User: How does this nanobody sit on its target, the copper chaperone PCu(A)C from Thermanaerothrix?

Target: MLTSSSSHDSHSMNPQAESTETTSTAVYMVIRNLGRTPDRLVEVSTDMAAKSEIHQTVRSGDMMQMQPISALEIPPQGEVRLEPGGYHIMLMGLRQSLRVGDSLILTLNFEKSGRVEVKVTVRQP

Starting design: EVQLVESGGGLVKPGGSLRLSCAASGFSISDYGLAWFRQAPGKEREFVSAISTGGSTYYADSVKGRFTISRDNAKNSLYLQMNSLRAEDTAVYYCAASNILIEVALTGNNFGYWGQGTLVTVSS

Folding the sequences together gives this model.
């Protein structure tokens, strides 16, 4: 399931504000490693955003905070779920506003498996 | 030199069965995850099934219980047993090899090696 996690910040609907406004959204997915050695997601990109980061939600005292990580390990013959409250991909500086049903191409760069392109679609939670 | 070649497609009636094969040459499948994808006319390519190097299997919801993926590393081959076929299973079926599978609502997984496809038609 794919959803936008920054719903409050991504809801600007003014076309002129959209052309001058930086917005963010989160991307969720399941990444499976079908091989027998660990692999690592080390970079994410898309032509639709100025910046893309891998984020982890962490507890700091009584607060939940998102922090970027440089790589996400995918265990051999296992999976990592990117989901609300955990790991996710954050797209920042979106070049267009995104509506439910819109899609974009996301490029994931894996240390061993190389670049993988995926089409992701905006959904309601 | 590196090739994946699908075979076993054809015309079958609803409720029938087919077994697809994918033969690899120019590389060994033993170190790769393997998958089947399909593309119906006018639709985007969609995930069908995958099998890891360790033998773990994954299926799209639409085929669970009807399709069985298997691999034979000694023959350098991948198989898809398709039972209880339905008209909606009509598509060109592709095999692919990669170690990363991404599951999203719409997927354009870009596996490292792909076959040319074999047509399966399910029709009365």
């Amino acid at each position: 399931m794919l959803t936008s996690s920054s719903s409050h910040d991504s809801h600007s609907m003014n076309p002129q504000a959209e052309s001058t406004e930086t917005t963010s959204t989160a991307v969720y997915m399941v990444i499976r490693n079908l091989g027998r050695t660990p692999d690592r997601l080390v970079e994410v990109s898309t032509d639709m955003a100025a910046k893309s980061e891998i984020h982890q939600t962490v507890r700091s005292g009584d607060m939940m905070q998102m922090q970027p990580i440089s790589a996400l390990e995918i265990p051999p013959q296992g999976e990592v779920r990117l989901e609300p409250g955990g790991y996710h991909i954050m797209l920042m500086g979106l070049r267009q506003s995104l509506r439910v049903g819109d899609s974009l191409i996301l490029t994931l760069n894996f240390e061993k498996s190389g670049r993988v392109e995926v089409k992701v679609t905006v959904r309601q939670p | 030199e590196v090739q994946l070649v699908e075979s076993g497609g054809g015309l079958v009636k609803p409720g029938g069965s087919l077994r697809l094969s994918c033969a690899a040459s120019g590389f060994s499948i033993s170190d790769y995850g393997l998958a089947w994808f399909r593309q119906a006319p006018g639709k985007e390519r969609e995930f069908v099934s995958a099998i890891s190097t360790g033998g773990s299997t994954y299926y799209a919801d639409s085929v669970k219980g009807r399709f069985t993926i298997s691999r034979d590393n000694a023959k350098n081959s991948l198989y898809l047993q398709m039972n209880s076929l339905r008209a909606e299973d009509t598509a060109v079926y592709y095999c692919a090899a990669s170690n990363i599978l991404i599951e999203v609502a719409l997927t354009g997984n870009n596996f490292g090696y792909w076959g040319q496809g074999t047509l399966v038609t399910v029709s009365s």

Advisor: Every structure and binding effect here is computed rather than measured. The binder's CDR3 pairs with a target strand and the adjoining loop: Asn99, Leu101 and Glu103 make backbone hydrogen bonds to target Leu34, Arg32 and Val30, respectively. Binder Ile100 and Ile102 cover a hydrophobic patch around target Phe110. CDR2 meets target Leu34 and Gln77, while CDR1's Asp31 forms a salt bridge with target Arg36.

User: In CDR2, Thr53 hydrogen-bonds to target Leu34 and Gln77, Gly54 bonds to Gln77, and Tyr58 rests on target Arg32 and Leu34. Predict the consequence of p.Thr53Pro, p.Gly54Asp and p.Tyr58Glu for target engagement.

Advisor: Far weaker engagement is predicted, with no reliable pose. Proline lacks threonine's hydroxyl and backbone NH, which may matter, but any of these substitutions could contribute.

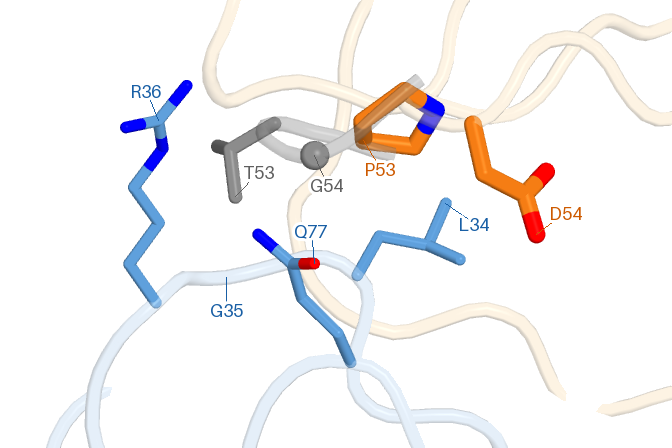
Binder p.Thr53Pro and p.Gly54Asp (old side chains gray, new orange) beside target Leu34, Gly35, Arg36 and Gln77 (blue). Throughout, dashed lines are the polar contacts of just the one model drawn; a bond that most other predictions lack is treated as absent in the text.

User: CDR3's Asn109 grazes target Glu117 and Val118. Does a mutant combining p.Asn109Ser with p.Gly54Asp and p.Tyr58His show enhanced affinity over the running best?

Advisor: No, predicted affinity is diminished. Ser109 bonds to target Glu117's backbone, but Asp54 merely touches target Gln77, and His58 loses target Leu34. The CDR2 losses may outweigh the gain.

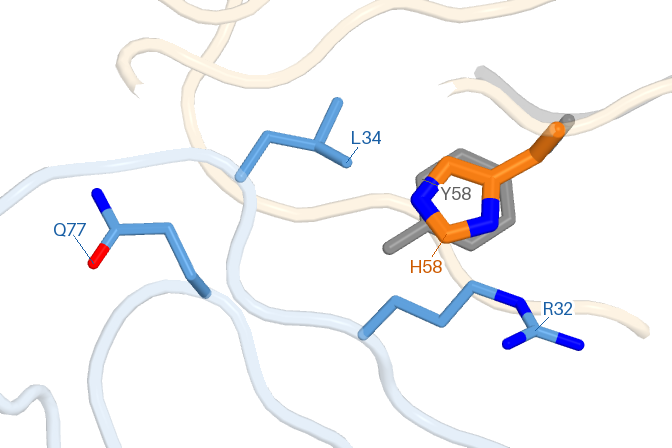
Binder p.Tyr58His beside target Arg32, Leu34 and Gln77.

User: CDR1's Gly33 brushes target Leu34, which Thr53 hydrogen-bonds to. Does p.Gly33Ala with p.Thr53Pro do anything to binding at all?

Advisor: Yes, it greatly weakens predicted binding, leaving the placement uncertain. Proline is again a suspect, though its effect is not isolated.

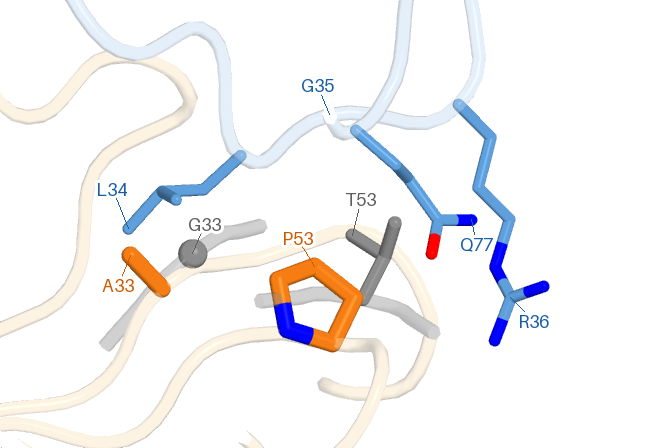
Binder p.Thr53Pro and p.Gly33Ala beside target Leu34, Gly35, Arg36 and Gln77.

User: CDR2's Ser52 also lies against target Leu34. Categorise p.Gly33Ser with p.Ser52Arg: affinity-enhancing, affinity-reducing, or affinity-neutral.

Advisor: Strongly affinity-reducing in the prediction, without a dependable complex. Both original residues are small, so crowding around target Leu34 is plausible.

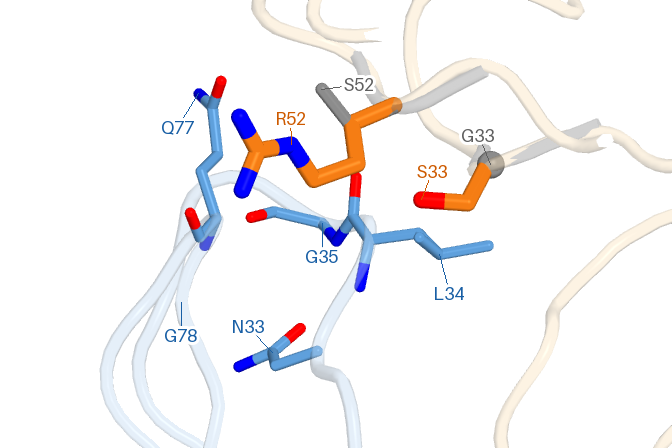
Binder p.Ser52Arg and p.Gly33Ser, overlaid on the earlier pose, beside target Leu34 and Gln77.

User: Binder Asn99 pairs with target Leu34 and touches Gly35. Predict the consequence of p.Asn99Tyr, together with p.Ser52Val and p.Asn109Lys.

Advisor: Much weaker engagement is expected. No trustworthy pose emerges, so contacts cannot identify the cause.

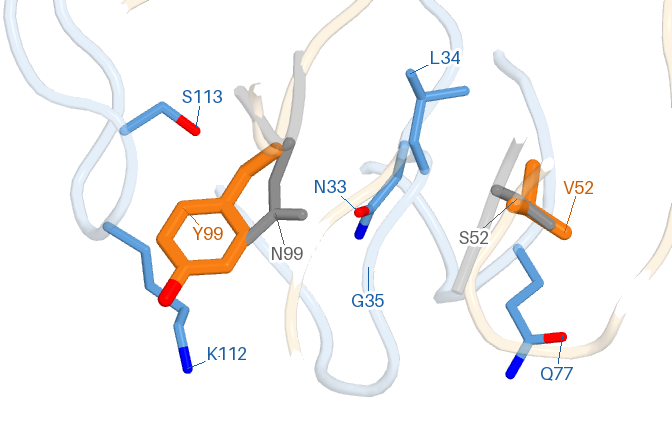
Binder p.Asn99Tyr and p.Ser52Val beside target Asn33, Leu34, Gly35 and Gln77.

User: Binder Ile100 contacts target Phe110, while Tyr58 and Leu101 share target Arg32 and Leu34. Does the p.Tyr58Ile, p.Ile100Tyr, p.Leu101Trp mutant show enhanced affinity?

Advisor: No, computed affinity is greatly diminished, and the binding arrangement is unresolved. Adjacent bulky aromatics might obstruct CDR3's backbone pairing.

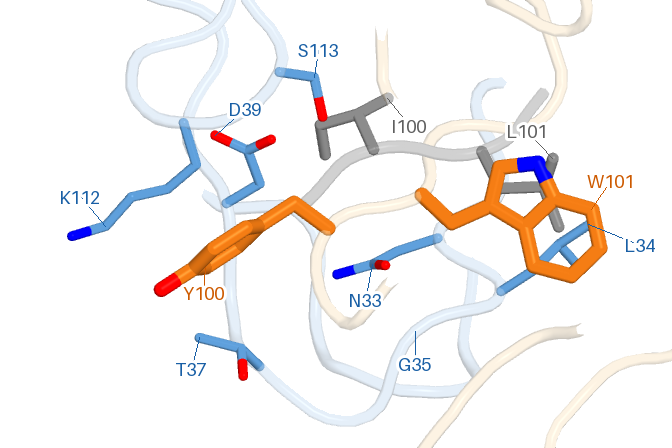
Binder p.Leu101Trp and p.Ile100Tyr beside target Asn33, Leu34, Asp39 and Ser113.

User: Binder Glu103 pairs with target Val30 and forms a salt bridge with target Arg32. Does p.Glu103Asp do anything to binding?

Advisor: Yes, it strengthens predicted binding, and this mutant becomes the running best. Asp103 keeps the backbone bond and settles against target Val30, but loses the salt bridge. Target Arg36 gains contact with binder Thr53 while losing its bridge to Asp31. The shorter side chain may fit the strand better, though these mixed changes do not fully explain the gain.

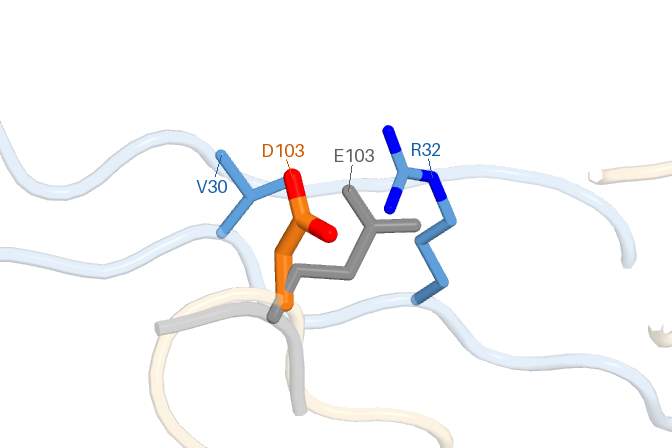
Binder p.Glu103Asp beside target Val30 and Arg32.

User: With Asp103 carried forward, how would you categorise p.Ile100Pro, which replaces a side chain resting on target Phe110?

Advisor: As sharply affinity-reducing, by prediction, with no convincing pose. This version of CDR3 may be unable to accommodate proline's restricted backbone.

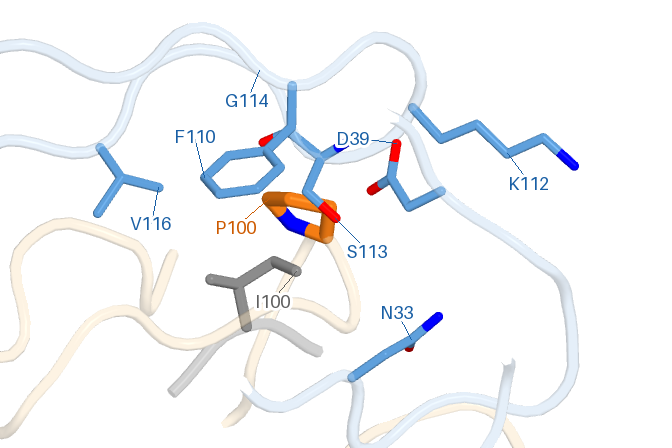
Binder p.Ile100Pro, overlaid on the earlier pose, beside target Phe110, Ser113 and Val116.

User: Binder Tyr58 and Asn99 both meet target Leu34. Predict the consequence of combining p.Tyr58Gln and p.Asn99Leu with p.Ile100Pro.

Advisor: Modelled engagement is far weaker, and the binder cannot be placed reliably. Proline alone already does comparable harm, so the other substitutions are hard to judge.

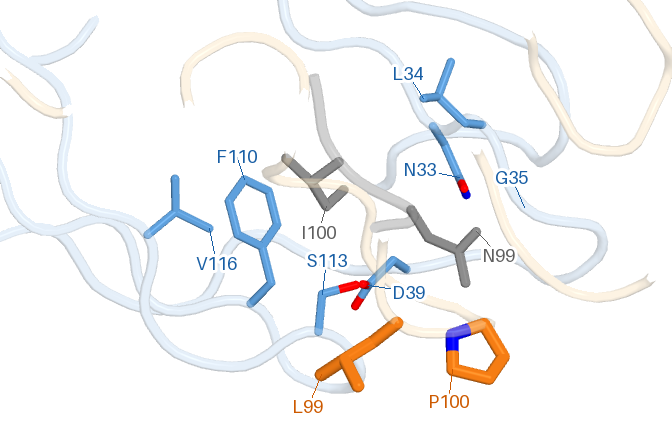
Binder p.Asn99Leu and p.Ile100Pro, overlaid on the earlier pose, beside target Leu34, Gly35 and Phe110.

User: Binder Gly54 bonds to target Gln77, and Leu101 lies across target Arg32 and Leu34. Does p.Gly54His with p.Leu101Glu enhance affinity over the running best?

Advisor: No, predicted affinity falls steeply, with no settled pose. Glutamate could attract arginine but would cover leucine poorly, and histidine may strain a turn suited to glycine.

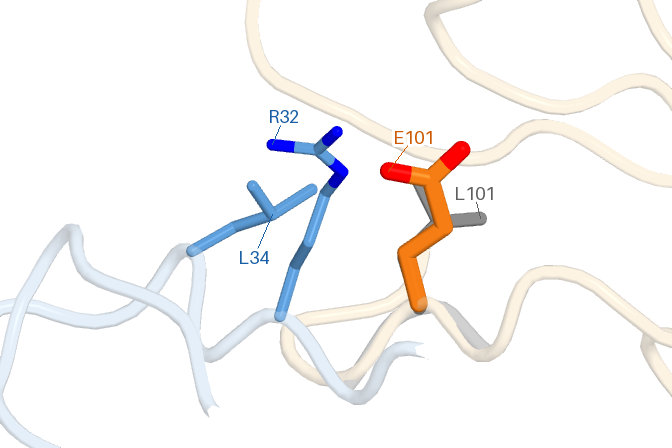
Binder p.Leu101Glu beside target Arg32 and Leu34.

User: Binder Asn99 bonds to target Leu34 through its backbone. Does p.Asn99Asp do anything at all?

Advisor: Yes, it greatly weakens computed binding. The pose shifts, leaving Asp99 without a stable partner. Binder Ile100 leaves target Phe110 and Leu101 loses its bond to target Arg32, while Tyr58 now bonds to target Gln77 and Gly78. Swapping an amide for a charge removes a hydrogen-bond donor and may unsettle the loop, despite the similar shape.

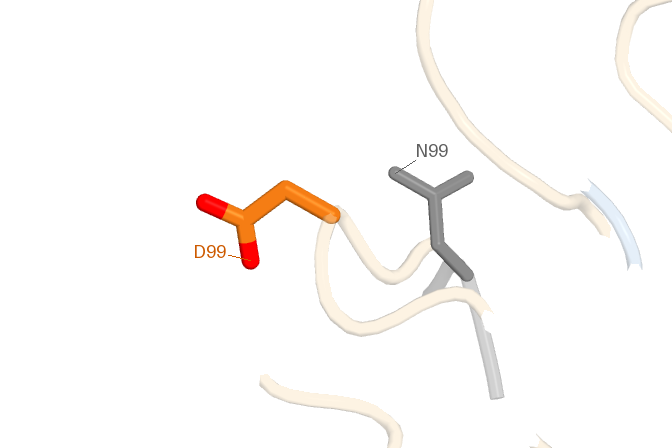
Binder p.Asn99Asp, with the old binder overlaid on the new pose.

User: Categorise p.Tyr58His with p.Ile100Phe, at the positions covering target Arg32, Leu34 and Phe110.

Advisor: Strongly affinity-reducing, as modelled. Phe100 keeps target Phe110 and adds Ile31, Asn33, Asp39 and Ser113, but His58 scarcely reaches its partners. Binder Thr53 also loses its bond to target Gln77, and Asn99 its contact with target Gly35. Extra contact at one position apparently cannot offset loosening elsewhere.

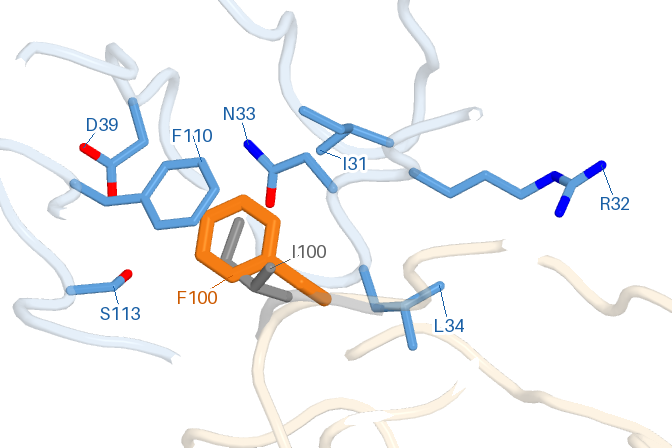
Binder p.Ile100Phe beside target Ile31, Asn33, Asp39, Phe110 and Ser113.

User: In the running best's CDR3, Val104 touches target Met29 and Val120, Ala105 touches target Val118 and Lys119, and Phe111 has no consistent partner. Predict the consequence of p.Val104Gly, p.Ala105Gly and p.Phe111Asn.

Advisor: Far stronger engagement is predicted, making this the running best. Asn111 lies against target Ser113 and bonds to its backbone. Gly104 only skims target Met13, Gly105 has no lasting contact, and binder Asn110 loses target Val116. The glycines may let the loop relax while asparagine adds a polar anchor, but their contributions cannot be separated.

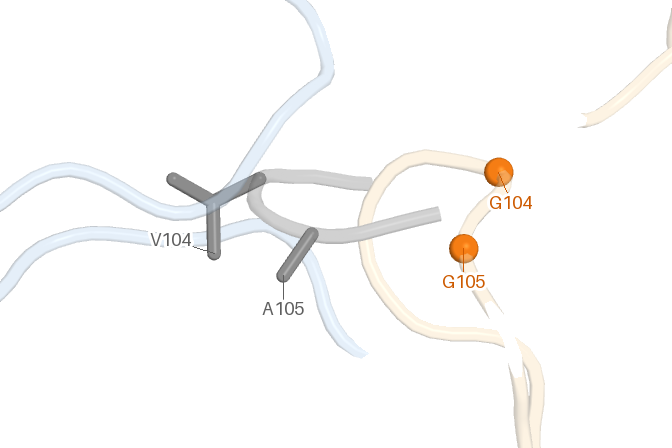
Binder p.Val104Gly and p.Ala105Gly, with the old binder overlaid on the new pose.

User: CDR3's Thr107 just reaches target Val116. Does the p.Thr107Val mutant show enhanced affinity?

Advisor: No, predicted affinity is comparable, so threonine stays. Valine makes the same glancing contact, perhaps because its shape is similar. Binder Asp31 regains its bridge to target Arg36 without evident benefit.

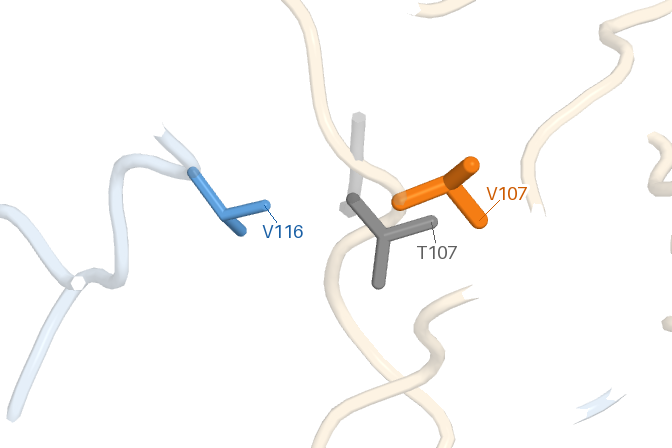
Binder p.Thr107Val beside target Val116.

User: Binder Ser52 now touches target Leu34 and hydrogen-bonds to target Gln77. Does p.Ser52Gln do anything to binding?

Advisor: Yes, it weakens modelled binding. Gln52 touches both residues but loses the hydrogen bond, although binder Asn111 gains contact with target Gly114. The longer side chain probably fits this space less well.

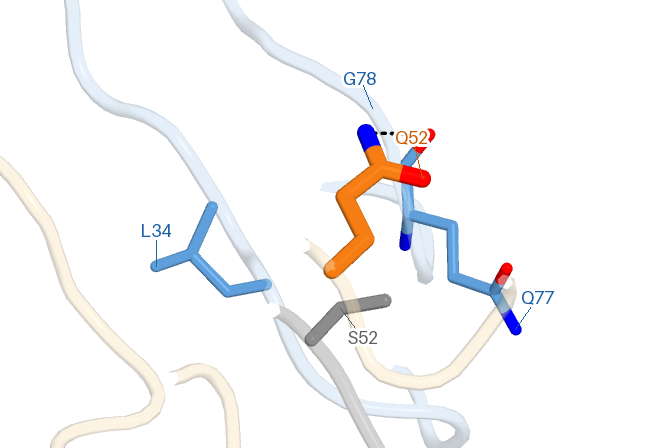
Binder p.Ser52Gln beside target Leu34, Gln77 and Gly78.

User: Binder Ile100 still rests on target Phe110, and Asn111 bonds to target Ser113. Categorise p.Ile100Pro with p.Asn111Glu.

Advisor: Affinity-enhancing in the prediction, and both enter the running best. Pro100 nestles against target Phe110, Ser113 and Val116. Glu111 touches target Gly114 and pairs with the backbone of target Arg115. Binder Asp31 bridges to target Arg36, Ile102 reaches target Pro15, and Asp103 meets target Arg32. Since proline alone is harmful in the earlier loop, it probably depends on the glycines, the change at position 111, or both.

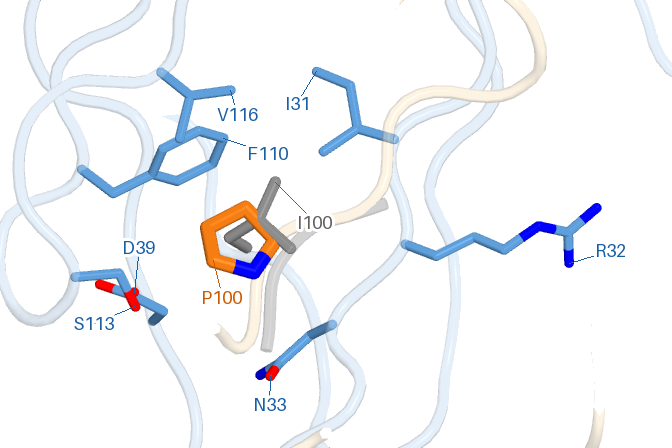
Binder p.Ile100Pro beside target Phe110, Ser113 and Val116.

User: Binder Ser52 remains against target Leu34. Predict the consequence of p.Ser52Trp.

Advisor: Far weaker engagement is expected, with no credible pose, so serine stays. As with glutamine, limited room is the likely reason.

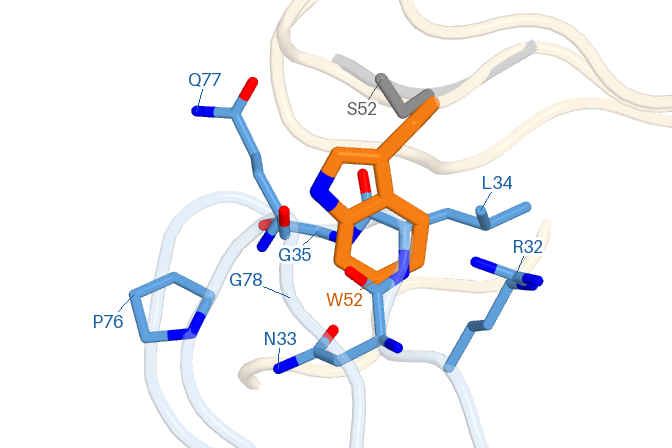
Binder p.Ser52Trp, overlaid on the earlier pose, beside target Leu34, Gln77 and Gly78.

User: Which design comes out best overall?

Advisor: The one carrying p.Ile100Pro, p.Glu103Asp, p.Val104Gly, p.Ala105Gly and p.Phe111Glu. It has a confidently modelled interface and is predicted to bind far better than the start.

Final design: EVQLVESGGGLVKPGGSLRLSCAASGFSISDYGLAWFRQAPGKEREFVSAISTGGSTYYADSVKGRFTISRDNAKNSLYLQMNSLRAEDTAVYYCAASNPLIDGGLTGNNEGYWGQGTLVTVSS

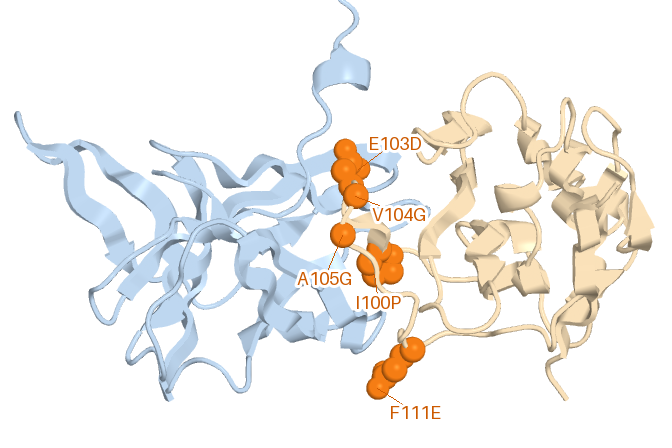
The whole final complex, with the target pale blue, the binder pale orange and side chains that differ from the start as orange spheres.

User: What does this target want from a binder?

Advisor: The predictions favor a CDR3 that pairs with exposed target backbone on both sides. Binder Asn99, Leu101 and Asp103 follow target Leu34, Arg32 and Val30, while binder Gly105, Thr107 and Glu111 follow target Lys119, Glu117 and Arg115.

For binder side chains, they favor a neutral amide at 99, compact nonpolar packing at 100, and aliphatic residues at 101 and 102. A short acid suits 103, which in the final design also forms a salt bridge with target Arg32. Glycines at 104 and 105 with a polar residue at 111 are favored as a group, and proline at 100 is supported only alongside those glycines and Glu111.

Around target Leu34 and Gln77, the predictions favor keeping the binder's small Ser52 and Gly54, hydrogen-bonding Thr53 and aromatic Tyr58, although only position 52 is tested alone. They argue most clearly against bulk at 52, aspartate at 99, and proline at 100 without accompanying loop changes.